A helical minibinder against formamidopyrimidine-DNA glycosylase

A surface that mixes exposed hydrocarbon with charges of both signs poses a chemical problem: a binder has to cover the nonpolar parts without stripping water from a charge and leaving it unpaired. The largely helical site on formamidopyrimidine-DNA glycosylase from Planctomycetota, a DNA repair enzyme, was such a surface. All structures and binding effects described here were predicted, and none was measured.

Target sequence: MPELPEVETMRRGLLPIVGRQVVDVLKLPCPRKPIAVVPRIDHMRRRMVGETVEAIDRVGKRVVVVLASGDRLVIEPRMTGLVLVADPPDPLYLRLRFDVSGRKPTSFYYWDRRGLGNVRLYSPAEFTTQLGPEKLGPDALVMTADEYRSRLKASKRAVKVALLDQKVVAGIGNLYAAELLYVAGIHPEMACHRLTRDQWQRLADASVAVLEEAIRYEGSTLGDGTYRNALNQNGSYQNLHRVYGREGLPCPQCGTAIQRTVQAQRATFFCAACQSKRRRPTEFAVFKRQQ

Starting binder sequence: EITREERGALFLAHVDIWGALRRGEDLPAARLRRFFRRLARYEGTDDGREFLDFFFESVRRDASRRQRRAIEREYRRVFR

A model of the two together, with the target as the first chain:
Amino acid sequence: MPELPEVETMRRGLLPIVGRQVVDVLKLPCPRKPIAVVPRIDHMRRRMVGETVEAIDRVGKRVVVVLASGDRLVIEPRMTGLVLVADPPDPLYLRLRFDVSGRKPTSFYYWDRRGLGNVRLYSPAEFTTQLGPEKLGPDALVMTADEYRSRLKASKRAVKVALLDQKVVAGIGNLYAAELLYVAGIHPEMACHRLTRDQWQRLADASVAVLEEAIRYEGSTLGDGTYRNALNQNGSYQNLHRVYGREGLPCPQCGTAIQRTVQAQRATFFCAACQSKRRRPTEFAVFKRQQ
Amino acid sequence: EITREERGALFLAHVDIWGALRRGEDLPAARLRRFFRRLARYEGTDDGREFLDFFFESVRRDASRRQRRAIEREYRRVFR
């Protein structure tokens, strides 16, 4: 399921279309339940055709194609959506094709196996209303320790649950919440108001480091093979997961079996030894092993 | 190549060094040397090169000129 690293990888895969004109917008025949496309495809086509692609941006877990008009095509992959410039994993699930001027790639596609994603064309005003600071927290790649603390220091929510709240911080999902909390040495059930200033700093540092590492490895392709980059290739970060999907396997640092619990109806993976609930500042798994 | 366990340890050390860089702290030469000696075990491997590239990408982005010089000095002492 695409989170910030996977969506950023998709964004980068679309960079070759910057500066090109949109030539056509097509809804493709798919036997599955239709995805949400707003406005209707014929209206979307009329607004997009002839426009120059000015930029490819990302807002949280959404790819944003910025047109010279200021209109923004916003692609939200949700669970199984992909943005592709190459042949898809299975052409049965292609939903939309966008044709562009110039040399190859001459098209990009929205592909979605489960059809839970959406594609929306916003005016500048609509974009601000729907995806502005009232709807989304700061991007996880630039979120600071002070911002985490100021938003969450009074919260009684478990830190893992709070990290999944896109109004608090944009781009972190279930996979990367588990990975970054492991790196920060913070128990996923720890209530936000109980975190120390040092723990907020470790969280902020871990968030950026883990997400950037995952982007370098082009995201995670899980066992069901749903995520692919824009060239229909697997990500590689799944080979570097420390806790996610590793219940019963040894913690890479201490050897303690990775535990699985459930928080807000989602699986949570952690090392109880490295991610102690005790309020002990500076106790980090690496430091303990090295001492 | 680098095992999952060893990569985990190297990554945590990297995050600790990177956090100190962002806070403007000077890093003890011994700590940098220990990190580089650990990484040097994988010199000549694809994993070792990829990790070193990742580390120096972070240094170039976030280290001050003084911090970068100190890091490069300790790197050269270990990797010759």

The binder had 80 residues, so all higher residue numbers belong to the target. In the starting model, its first helix lay along the site and its third helix met the target near Glu212 and Arg216. Each mutant was made from, and compared with, the best design so far, called the template.

The mutant Arg7Trp/Leu12Glu was inferior by the score. In the template's first helix, Arg7 formed a salt bridge with target Glu213 and a hydrogen bond with Tyr217, while Leu12 rested against Val183, Gln253 and Phe284. The mutant could not be placed reliably. Losing an ion pair or pushing a carboxylate against nonpolar groups could each have hurt, but the two effects were not separated.

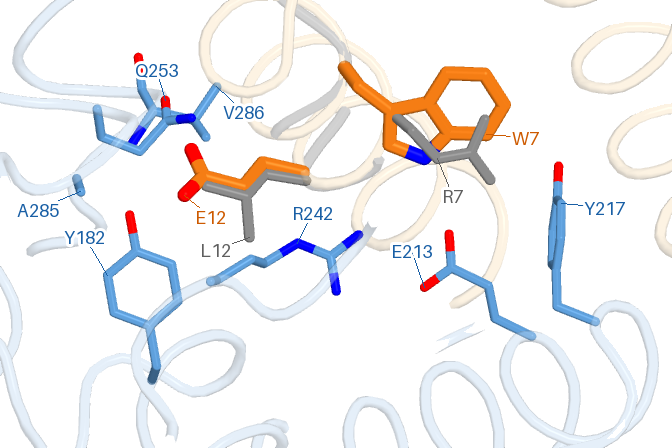
Arg7Trp/Leu12Glu is overlaid on the earlier pose near target Glu213, Tyr217 and Gln253, with old side chains gray, new ones orange and target residues blue. Here and below, any dashes link polar atoms that lie close in one sampled model; a bond that most other predictions lack is treated as absent in the text.

Phe54Asp also scored as inferior. The ring, on the third helix, had lain against target Glu213 and Arg216, and the mutant had no dependable binding geometry. Aspartate probably covered those long side chains poorly and may have been repelled by the glutamate.

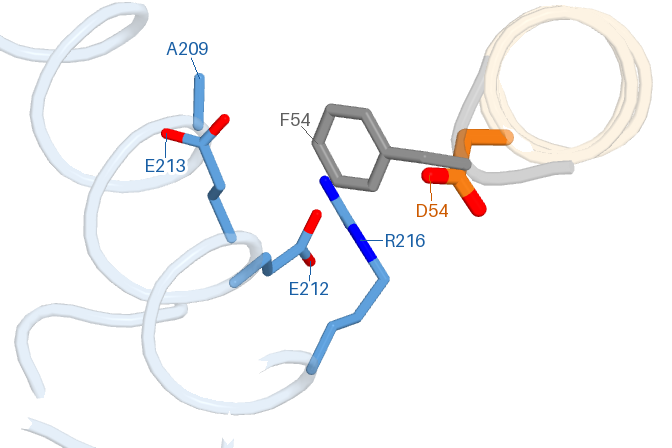
Phe54Asp is shown with target Ala209, Glu212, Glu213 and Arg216.

Glu50Asp was superior by the score and became the template. The glutamate on the third helix had only grazed target Arg216 and Tyr217, whereas aspartate made a salt bridge to the arginine and a hydrogen bond to the tyrosine. Since the charge was unchanged, the shorter side chain probably just placed it better.

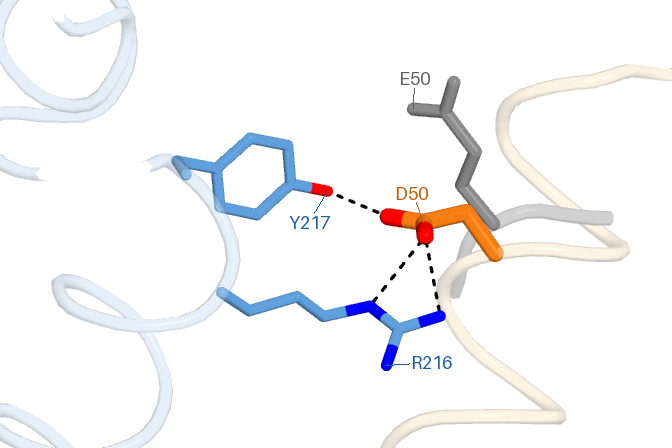
Glu50Asp is shown beside target Arg216 and Tyr217.

Phe11Tyr gave a far inferior score. Phe11, on the first helix, had nestled among target Val183, Ala209, Val210, Glu213 and Arg242, and no trustworthy complex emerged with tyrosine. The only addition was a hydroxyl, which suggested that this partly nonpolar pocket lacked either room or a hydrogen-bonding partner for it.

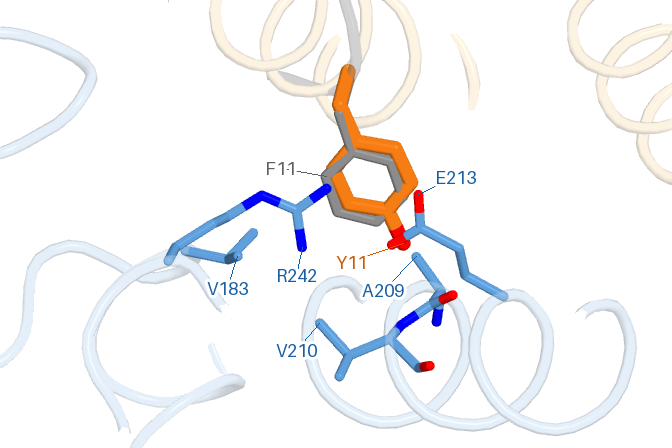
Phe11Tyr is overlaid on the earlier pose among target Val183, Ala209, Val210, Glu213 and Arg242.

Leu12Met came out about level with the template, so leucine stayed. Methionine kept the contacts with target Val183 and Gln253 and also reached Tyr182. Another nonpolar chain was evidently tolerated, although its extra reach brought no clear benefit.

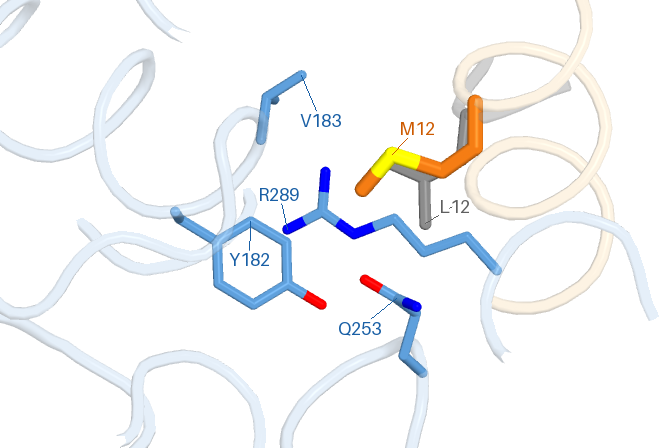
Leu12Met is shown with target Tyr182, Val183 and Gln253.

By the score, Arg23Asp was far inferior. Arg23, near the end of the first helix, had leaned on target Gln201 and paired with Asp205. The mutant's position was uncertain, but the charge reversal would be expected to turn that attraction into repulsion.

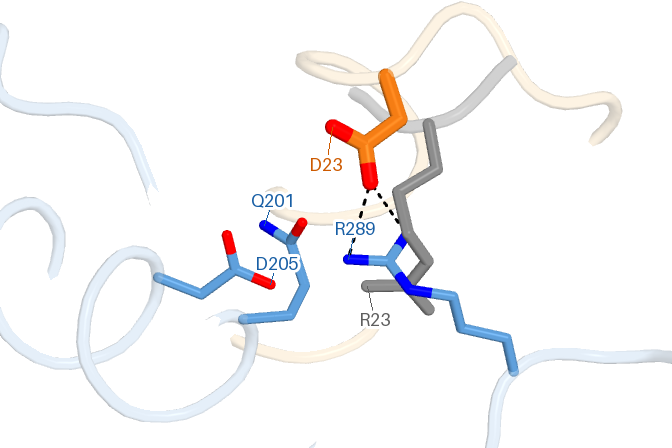
Arg23Asp is shown near target Gln201, Asp205 and Arg289.

Arg31Phe proved superior and was carried forward. The arginine on the second helix had made no lasting contact, while phenylalanine settled against target Glu283, Phe284 and Phe287. Binder Asp16 and Ala20 also gained contact with Phe284, and binder Glu25 formed a salt bridge with Lys288. The new ring appeared to gather the target's aromatic C-terminal segment against the binder.

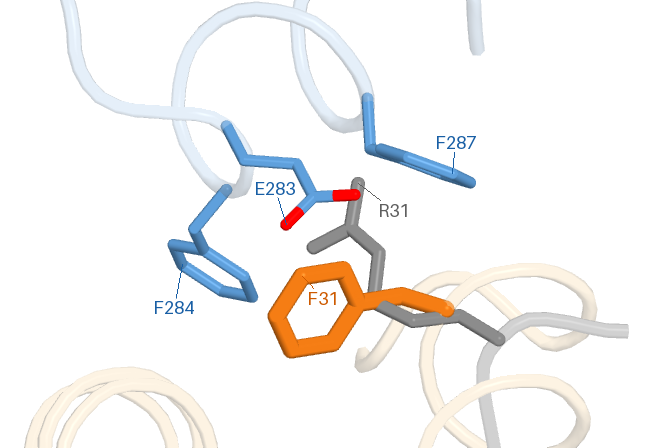
Arg31Phe is shown with target Glu283, Phe284 and Phe287.

The double replacement Phe31Leu/Asp50Thr scored as far inferior. It removed both the ring that met target Phe284 and Phe287 and the carboxylate that engaged Arg216 and Tyr217, and the model settled on no convincing arrangement. Either loss could have been responsible.

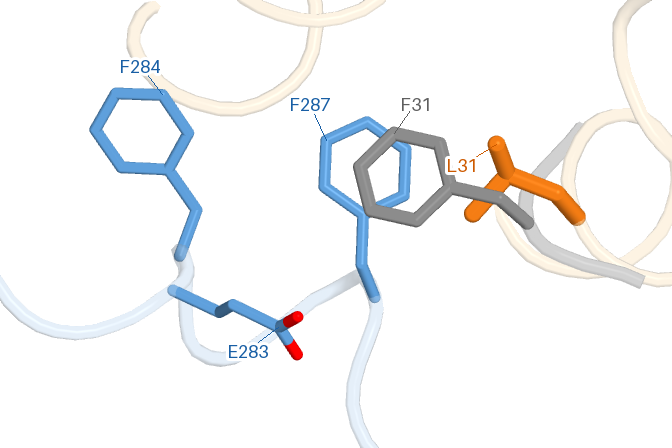
Phe31Leu is shown beside target Glu283, Phe284 and Phe287.

Glu57Tyr was far superior by the score and entered the template. On the third helix, glutamate had formed a salt bridge with target Arg216, whereas tyrosine lay against Glu212 and hydrogen-bonded to it. A neutral donor with a broad ring probably suited this acidic neighbor better than another carboxylate, particularly as binder Asp50 already offered Arg216 a partner.

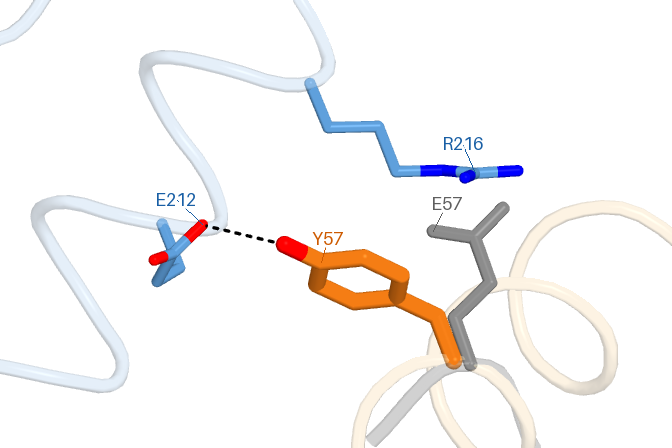
Glu57Tyr is shown with target Glu212 and Arg216.

With Arg34Ala, the score was inferior. The second helix lost its salt bridge to target Glu283, and alanine found no stable contact. Binder Ala20 and Pro28 also parted from Phe284, and Glu25 from Lys288, suggesting that the arginine helped hold that whole target segment in place.

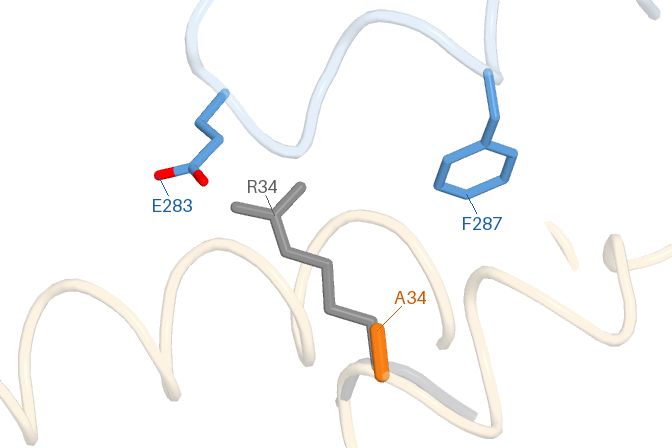
Arg34Ala is shown near target Glu283 and Phe287.

Trp18Phe turned out far inferior. The tryptophan on the first helix had spanned target Val208, Ala209 and Glu212, but phenylalanine reached only Val208. Binder Asp16 gained a hydrogen bond to the backbone of Glu283, while the Tyr57 hydrogen bond and the salt bridges of Glu25 and Arg34 disappeared. The larger indole may have set how the entire binder was seated.

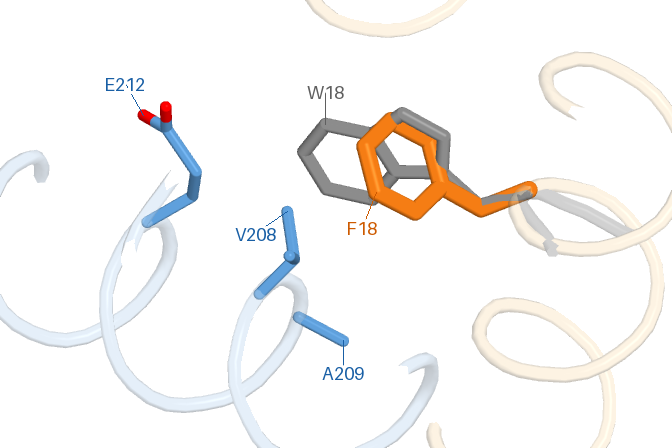
Trp18Phe is shown with target Val208, Ala209 and Glu212.

Gly8Ala/Asp53Ala earned a superior score, and both replacements were kept. On the first helix, Gly8 had scarcely reached target Gln253, whereas Ala8 rested on Pro252, which binder Glu5 now touched as well. Position 53, on the third helix, only brushed Arg216 before and after. The added methyl contact or alanine's preference for helices could have helped, but neither replacement was tested alone.

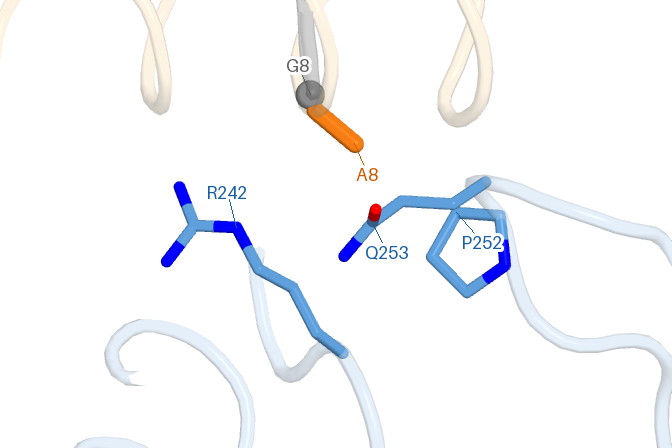
Gly8Ala is shown with target Arg242, Pro252 and Gln253.

Glu25Gln was far inferior by the score. This binder loop residue went from a salt bridge with target Lys288 to a marginal contact. Elsewhere, binder Trp18 shifted from Glu212 to Asp205 and Val208, Val15 left Val183, and Arg22 left Val208. Glutamine is about the size of glutamate, so the missing charge was the likely cause.

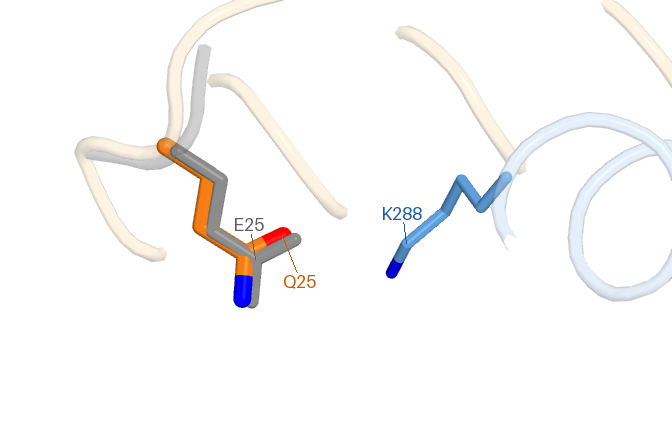
Glu25Gln is shown beside target Lys288.

Ala8Leu left the score essentially unchanged, and alanine was retained. Leucine kept target Pro252 and added Tyr182, Arg242 and Gln253, but binder Arg4 no longer lay against Arg246, nor Val15 against Val183. The local gains may have been offset by these losses.

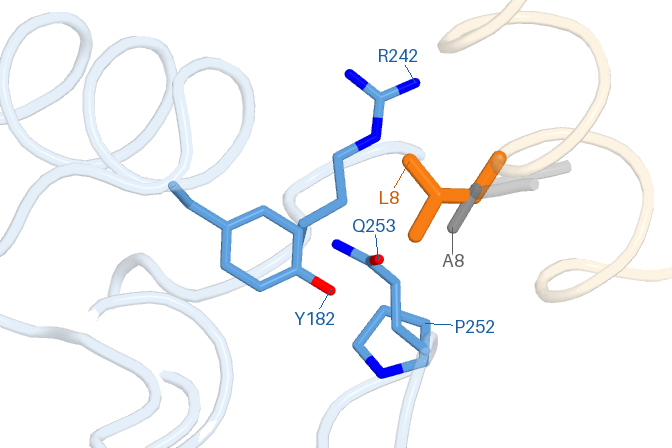
Ala8Leu is shown among target Tyr182, Arg242, Pro252 and Gln253.

The score rated Ala20Asp/Ala53Glu far inferior. Ala20, on the first helix, had sat against target Phe284, while Ala53 hardly met Arg216. No reliable complex was obtained. A carboxylate facing the phenyl ring was a plausible penalty, although a contribution from Glu53 could not be excluded.

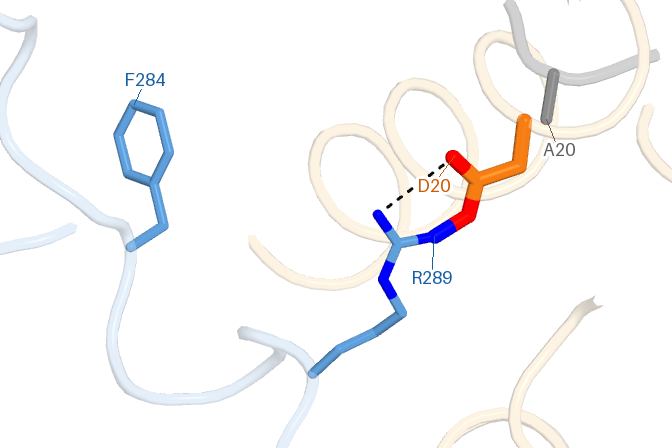
Ala20Asp is shown near target Phe284 and Arg289.

Arg22Val was also far inferior. From the first helix, arginine had paired with target Asp205 and lain along Val208. The mutant's placement was unresolved, but short, branched valine could not supply the salt bridge and is generally less suited to a helix.

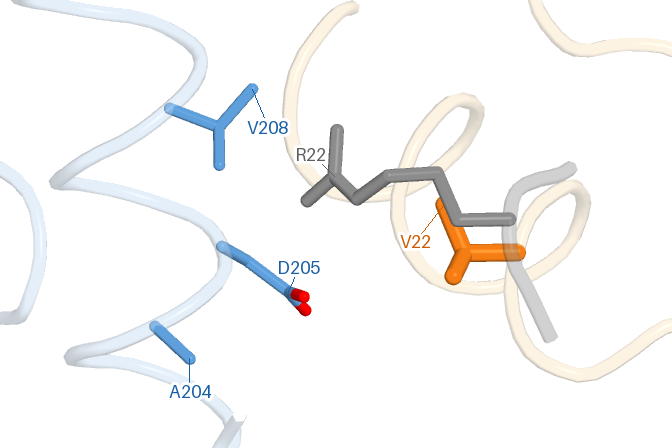
Arg22Val is overlaid on the earlier pose near target Ala204, Asp205 and Val208.

Arg22Gln likewise gave a far inferior score and no well-defined complex. Glutamine is longer than valine, polar and comfortable in helices, yet it did not substitute either. Together, the two mutants suggested a need for arginine's positive charge and reach toward target Asp205.

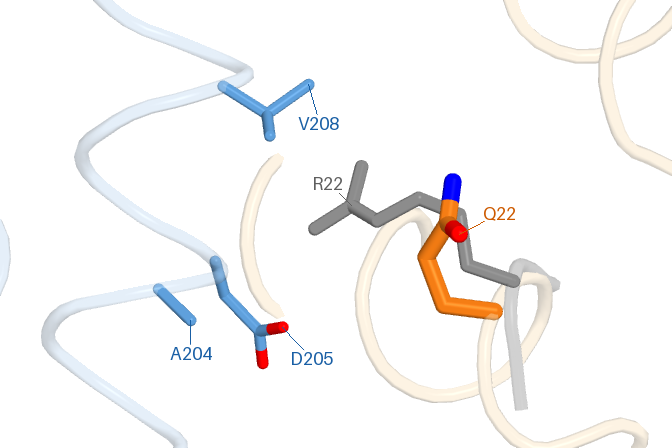
Arg22Gln is overlaid on the earlier pose beside target Ala204, Asp205 and Val208.

The best design was Gly8Ala/Arg31Phe/Glu50Asp/Asp53Ala/Glu57Tyr. It was far superior to the start by the score, and its interface was predicted with confidence.

Final binder sequence: EITREERAALFLAHVDIWGALRRGEDLPAAFLRRFFRRLARYEGTDDGRDFLAFFFYSVRRDASRRQRRAIEREYRRVFR

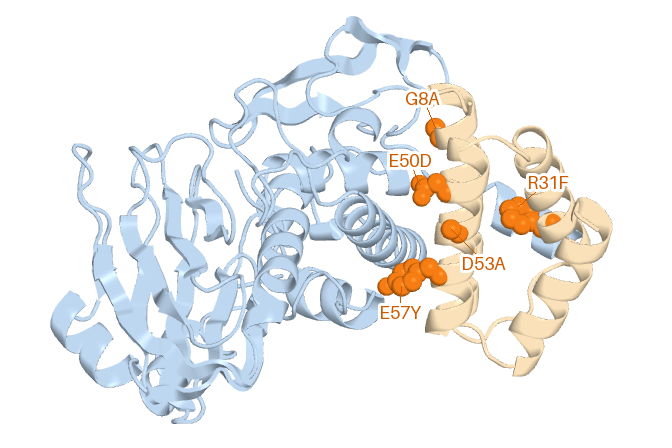
The final complex is shown with the target pale blue, the binder pale orange and the side chains that differ from the start as orange spheres.

The predictions favored a binder built around well-fitted aromatic side chains: Phe11 in the pocket by target Val183 and Ala209, Trp18 across Ala209 and Glu212, Phe31 against Phe284 and Phe287, Phe54 over Glu213 and Arg216, and Tyr57 hydrogen-bonded to Glu212. Around these they favored complementary charges, with binder Arg22 and Arg23 at target Asp205, Glu25 at Lys288, Arg34 at Glu283, and the short Asp50 at Arg216. Binder positions 8 and 12 accepted more than one nonpolar side chain.

For predicted binding, the changes to avoid were a hydroxyl on the ring at position 11, a smaller ring at 18, aspartate at 54, and loss or reversal of the paired charges. Acids at the nonpolar contacts of positions 12 and 20 also looked unfavorable, though that evidence came only from double replacements.